The surface this binder covered lay on a RidA family protein: the exposed face of a helix rich in charged side chains, the turn where that helix ended, and the loops beside it. The binder, a miniprotein of 70 residues, met it with a sheet of strands and a connecting loop. All structures and effects on binding were computed rather than measured, with a model's rating of the interface deciding each comparison.

The target sequence was: MAPSTAAEAAKPPFSGAVQVGNTLYLSGNIGLDENRRVPDTADAEARLLLDAVQKTLRDAGFTMDDLVFVQVFCSDVKHYDAFNKVYRTYFKKEFPARAFVGAGTLLFNARFEMQAIAVLRK

The binder began as: GVTLELKKVSETRRVVIITLPAREAENKKIVQFFKDIGYKVMKEHKAEMVILSFVDKKTGRILDEIRLLN

The predicted pose of the binder on its target:
Amino acid sequence: MAPSTAAEAAKPPFSGAVQVGNTLYLSGNIGLDENRRVPDTADAEARLLLDAVQKTLRDAGFTMDDLVFVQVFCSDVKHYDAFNKVYRTYFKKEFPARAFVGAGTLLFNARFEMQAIAVLRK
Amino acid sequence: GVTLELKKVSETRRVVIITLPAREAENKKIVQFFKDIGYKVMKEHKAEMVILSFVDKKTGRILDEIRLLN
């Protein structure tokens, strides 16, 4: 049973998310537009990133309020306030635990990459 | 128009994606109508949880999410 060459060639070597029991581990997300480019502004990029995370969560049966741990890598910590301004609008309840860390050059010359863990709670 | 998509996440969990104009997602009567549909989905599929995802028809962005529990 041979896979389709086009479909297999496009597949990245990681899952978008992996669920174990009630816990969902999200891979790093980057805020790319429809042309796979980073937007001109930090806040537009943050919105694309967080929209992508939110859709990944929804498709797995989670919401943003199920996040318990967030790791944000940034290309420059000067973007901290711009990211936070957008970030806070995605939560109805308490914010998850989070780190925001300068990491140097990110893929696609992105300003942000976000990795996270979500847990279904009763 | 409003469109509705049902997604099976697991045997006990469903997501109902509701695509509608943004102003309608703020209308409490419209939201309650879809909550009622969500409970019907829960009963018909014997689901323990349903997430209602309200999506902006114009932009494709998620406007709101509501979790229903059995």

In the starting model, the binder's strands lay across target R58 and the turn from G61 to T63. Around that patch, charged binder residues reached target D51, D66 and K92. Each design made one mutation in the parent sequence, meaning the best binder up to that point, and was judged against it.

We began with M49T, in the binder's third strand, where methionine only grazed target G61 and L120. Predicted affinity was essentially unchanged, and the parent sequence stayed. Threonine made no lasting contact with the target, which suggested that the methionine's light touch had been contributing little.

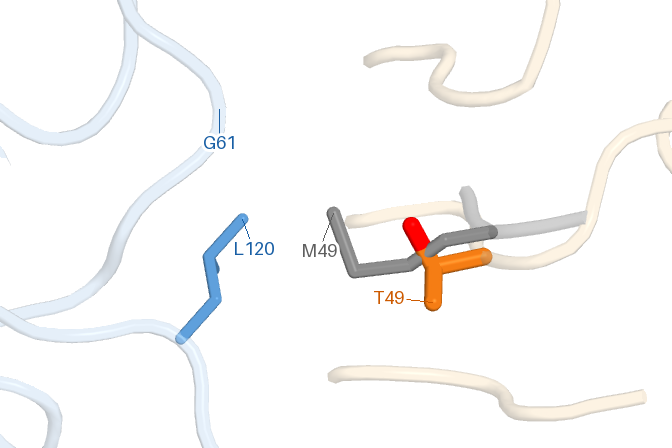
Binder mutation M49T near target G61 and L120, with the old side chain in gray, the new one in orange and target residues in blue. Here and below, any dashes link polar atoms that lie close in one sampled model; only those that persist from model to model count as bonds in the text.

M49Y put an aromatic ring in place of that same methionine at the fringe of target G61 and L120. This design came out far behind in the prediction, and the model could not place it on the target with confidence. Since a smaller residue had been tolerated, the likely trouble was fitting a broad, rigid ring against the target's turn.

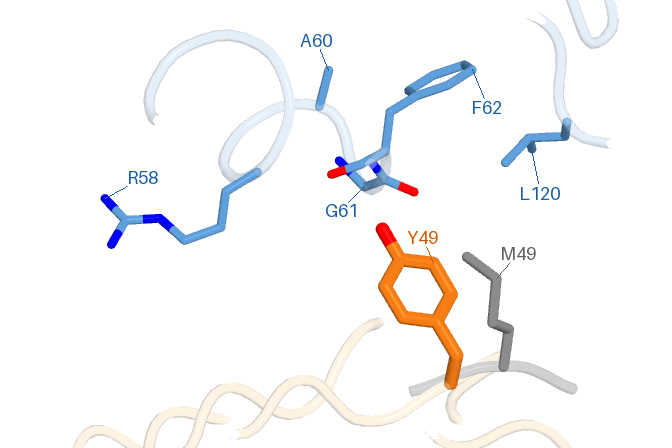
Binder mutation M49Y, laid onto the parent sequence's pose, with target R58, A60, G61, F62 and L120.

In the binder's loop, I62V shortened an isoleucine that rested against Q54, K55 and R58 of the target helix. Predicted affinity decreased sharply. No reliable arrangement of the complex emerged, so there were no new contacts to read. Valine is just one carbon smaller, and that extra reach may have been needed to meet the hydrocarbon stems of those long polar side chains.

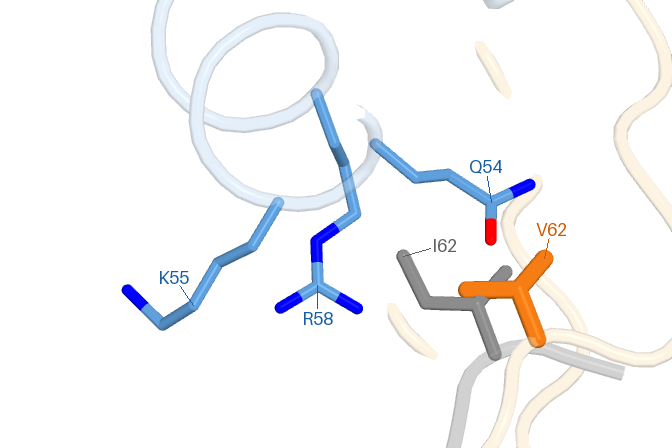
Binder mutation I62V beside target Q54, K55 and R58.

V15Y enlarged a valine in the binder's second strand that lay against target R58. By the score it was greatly inferior, and its position on the target was uncertain. Binder I17, S53 and I62 also gathered around that arginine, so there was probably too little room for a tyrosine.

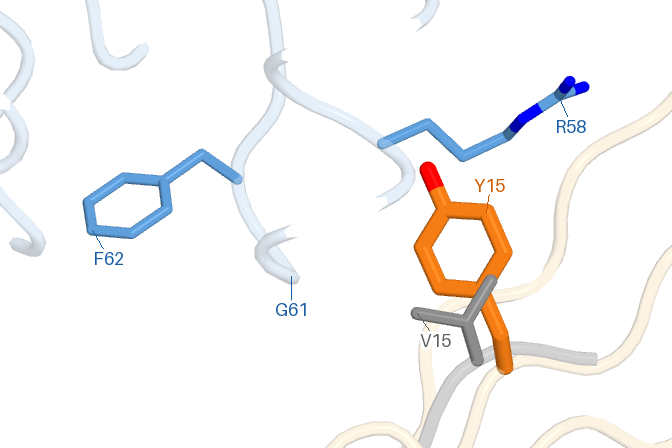
Binder mutation V15Y with target R58, G61 and F62.

S53E brought a negative charge to the binder's third strand, where a small serine sat against target R58. The mutation was expected to reduce affinity severely, and the model found no convincing way to seat the binder. Glutamate can pair with arginine, but a salt bridge needs suitable distance and direction. In these close quarters, the added length plausibly outweighed any attraction.

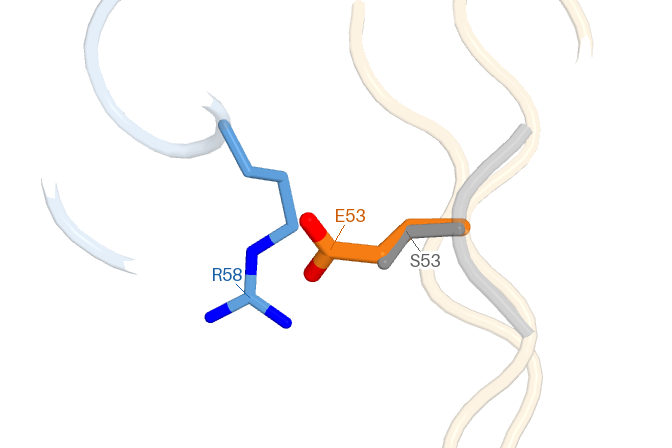
Binder mutation S53E, superimposed on the parent sequence's pose, with target R58.

I62H returned to the binder isoleucine lying on target Q54, K55 and R58, this time with a polar ring. The design fell far behind in the prediction and yielded no trustworthy complex. A flat histidine was probably a poor substitute for a branched, nonpolar side chain nestled among those stems.

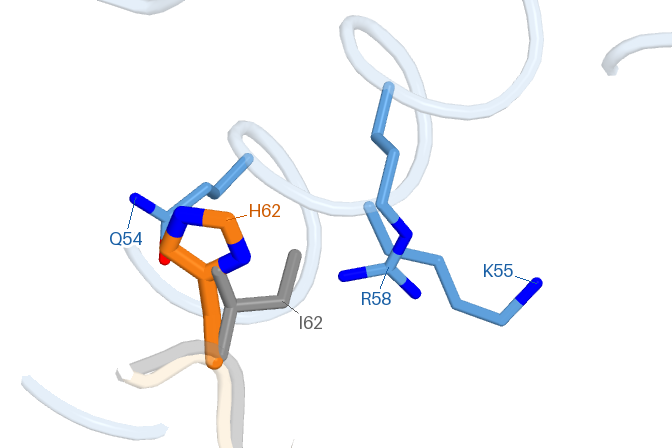
Binder mutation I62H alongside target Q54, K55 and R58.

I51L moved the branch point of a side chain in the binder's third strand, where isoleucine covered target G61, F62 and T63. Predicted affinity increased greatly, and this design became the parent sequence. Leucine kept target G61 and T63 but exchanged F62 for R58.

Elsewhere, the backbone of binder G60 gained a hydrogen bond to target K55. The backbone of target G61 now bonded to binder R67 instead of binder R13, and binder V9 lost touch with that glycine. Leucine and isoleucine are the same size, so the benefit probably came from shape, which may have let the sheet settle more comfortably.

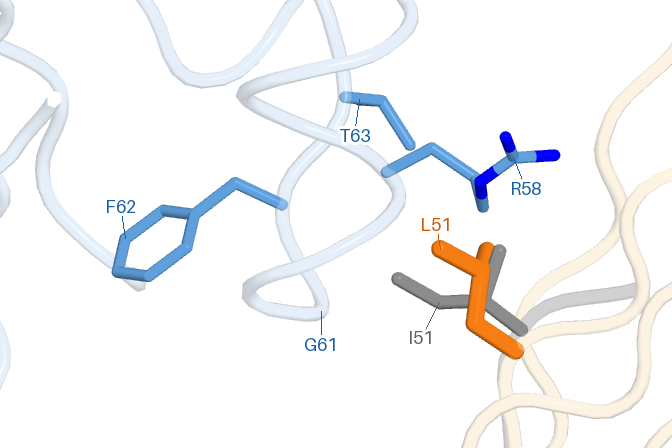
Binder mutation I51L among target R58, G61, F62 and T63.

With that leucine carried forward, R61W replaced a binder loop arginine that formed a salt bridge with target D51 and a hydrogen bond with target Y90. The result was inferior by the score. Tryptophan still donated a hydrogen bond to target D51, but the charge pairing and the link to Y90 were gone, which likely accounted for the decline.

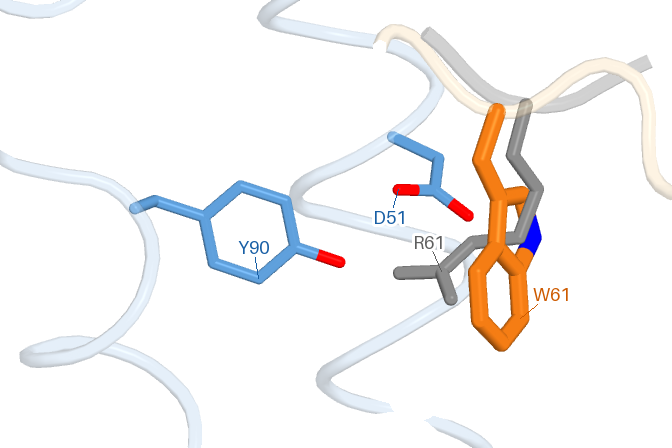
Binder mutation R61W with target D51 and Y90.

V55I added a carbon to a valine in the binder's third strand that only brushed target R58. There was a large decrease in predicted affinity. Isoleucine touched the arginine just as lightly, but target K55 lost both its hydrogen bond with the backbone of binder G60 and its packing with binder I62. The extra bulk may have nudged the neighboring binder loop out of place.

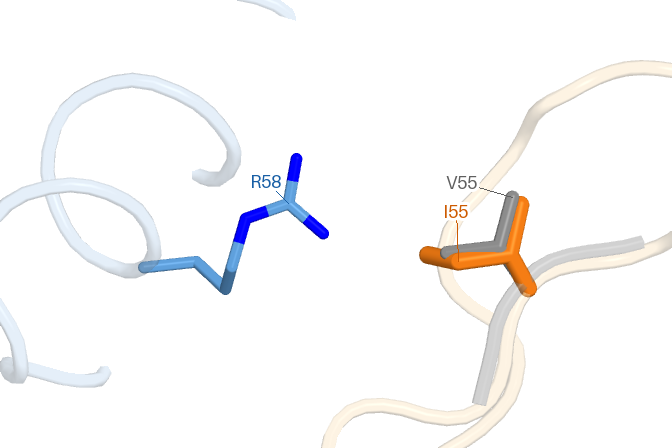
Binder mutation V55I near target R58.

I62Q offered a flexible amide side chain where the binder's isoleucine met target Q54, K55 and R58. It came out far behind in the prediction, without a dependable placement on the target. Taken with valine and histidine, it suggested that this position needed both the reach and the nonpolar character of isoleucine.

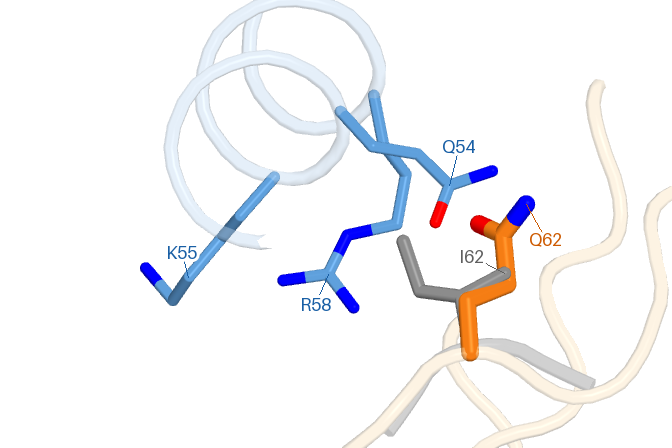
Binder mutation I62Q next to target Q54, K55 and R58.

Over on the binder's first strand, K7Y replaced a lysine that leaned on target D59. This was expected to reduce affinity substantially, and the model was unsure where the binder belonged. Losing a positive charge near the aspartate could have mattered, as could the bulk of the ring, but this design did not separate the two.

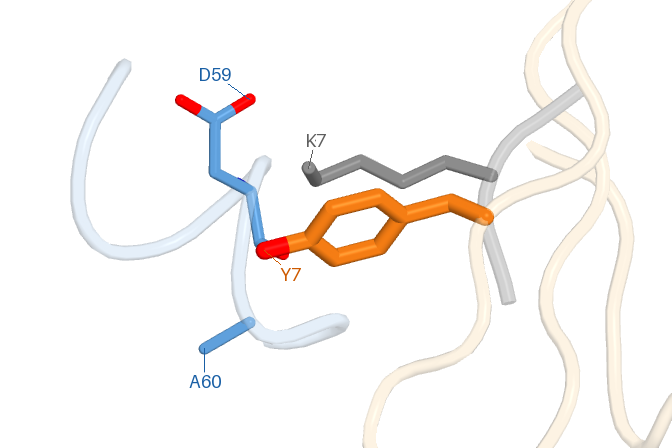
Binder mutation K7Y, overlaid on the parent sequence's pose, with target D59 and A60.

L69R changed a leucine in the binder's tail that had no persistent contact with the target. The design came out ahead in the prediction and became the parent sequence, now carrying both I51L and L69R. Arginine formed a hydrogen bond to the backbone of target R121. Its length probably let it reach a backbone carbonyl, which can accept a hydrogen bond even when its own residue is positively charged.

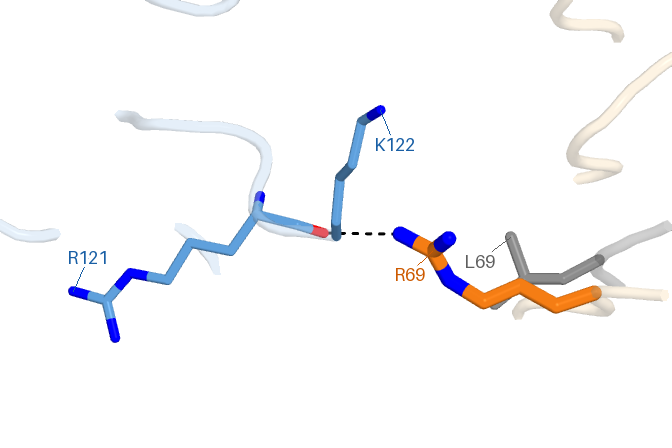
Binder mutation L69R beside target R121 and K122.

L51F placed a ring where the binder's leucine lay across target R58, G61 and T63. By the score, the design was far inferior. Phenylalanine retained all those partners and added target F62, so the contacts did not explain the result. One possibility was that the larger, stiffer side chain fitted awkwardly while touching more of the surface.

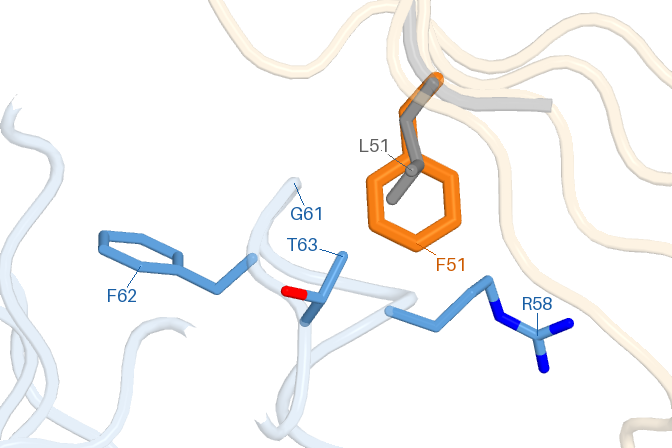
Binder mutation L51F with target R58, G61, F62 and T63.

R69K kept the positive charge of the binder arginine that bonded to the backbone of target R121. The two designs were about level in the prediction, and arginine stayed. Lysine merely skimmed target R121 and K122. That cast doubt on the hydrogen bond as the whole explanation for arginine's advantage, since a long, positive side chain seemed to suffice.

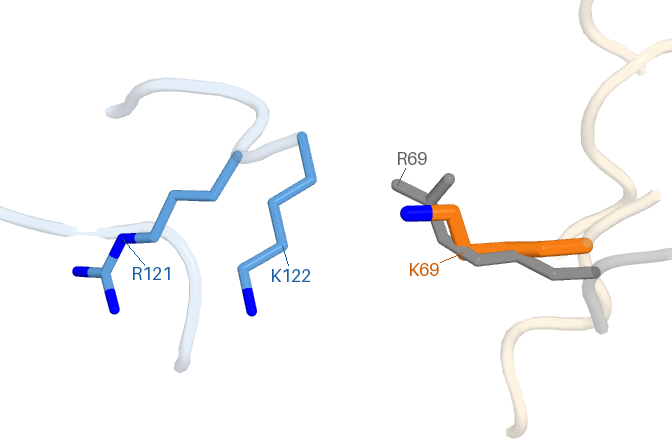
Binder mutation R69K near target R121 and K122.

R69Y exchanged the same binder arginine, with its bond to the backbone of target R121, for an uncharged aromatic residue. Predicted affinity decreased. Tyrosine made only glancing contact with target R121, and binder R13 lost its hydrogen bond to the backbone of target A60. Set beside leucine and lysine, this pointed to a preference for positive charge or flexibility at the tail.

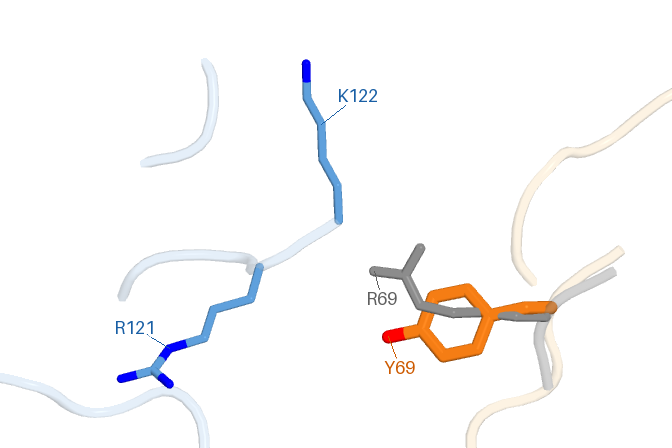
Binder mutation R69Y with target R121 and K122.

V55K introduced a long, charged side chain where the binder's valine lightly met target R58. The mutation was expected to reduce affinity. Lysine found no stable partner on the target, and the contacts offered little further explanation. It may have been repelled by the arginine, or it may have supported the strand and adjoining loop less well than compact valine.

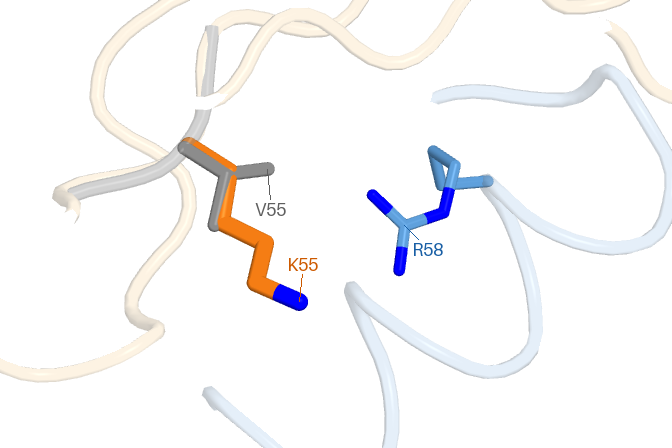
Binder mutation V55K alongside target R58.

I17T put a smaller, polar residue in the binder's second strand, where isoleucine pressed against target R58. This design came out behind in the prediction. Threonine scarcely reached the arginine, while binder K7 switched from packing against target D59 to hydrogen bonding with its backbone. That new bond apparently did not repay the lost nonpolar contact.

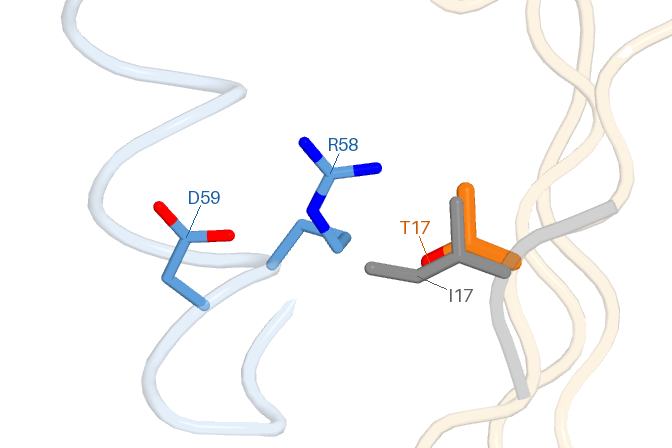
Binder mutation I17T with target R58 and D59.

The best design overall carried I51L and L69R. It was far superior to the starting binder by the score, and its interface was modelled with confidence.

Its sequence was: GVTLELKKVSETRRVVIITLPAREAENKKIVQFFKDIGYKVMKEHKAEMVLLSFVDKKTGRILDEIRLRN

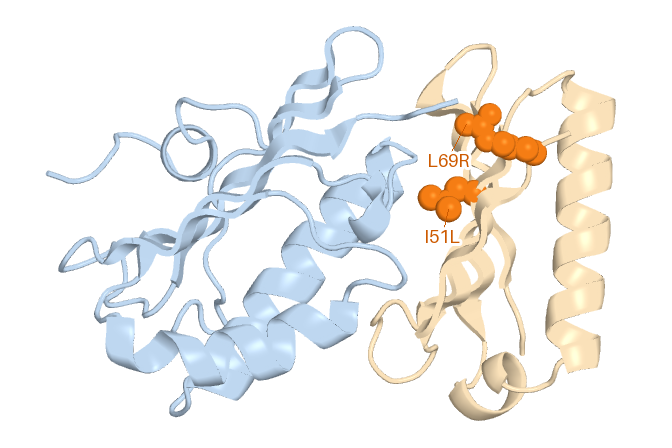
The whole final complex, with the target in pale blue, the binder in pale orange and the side chains from I51L and L69R as orange spheres.

So what did this target want from a binder? Above all, the predictions favored a closely fitted, mostly nonpolar surround for target R58 and the turn beyond it. On the binder, that meant leucine at 51, isoleucine at 62 and 17, valine at 15, and a small serine at 53, which hydrogen bonded to that arginine in the final model. Valine was also preferred at binder position 55, perhaps for supporting the loop.

Around this center, the predictions favored long polar side chains. Binder R61 paired with target D51 and reached Y90, and either arginine or lysine served at binder position 69. Lysine was preferred to tyrosine at binder position 7, while position 49 accepted methionine or threonine. The final model also joined binder D64 to target K92, binder E65 to target Q54, binder R67 to target D66 and binder R13 to the backbone of target A60, although no mutation tested those binder residues.

What the predictions disfavored were aromatic rings at every position where one was tried, shorter or more polar replacements for the binder's isoleucines at 17 and 62, and long charged residues at binder positions 53 and 55. Near the center, they rewarded exact shape: adding, removing or moving a single carbon was enough to change predicted affinity greatly.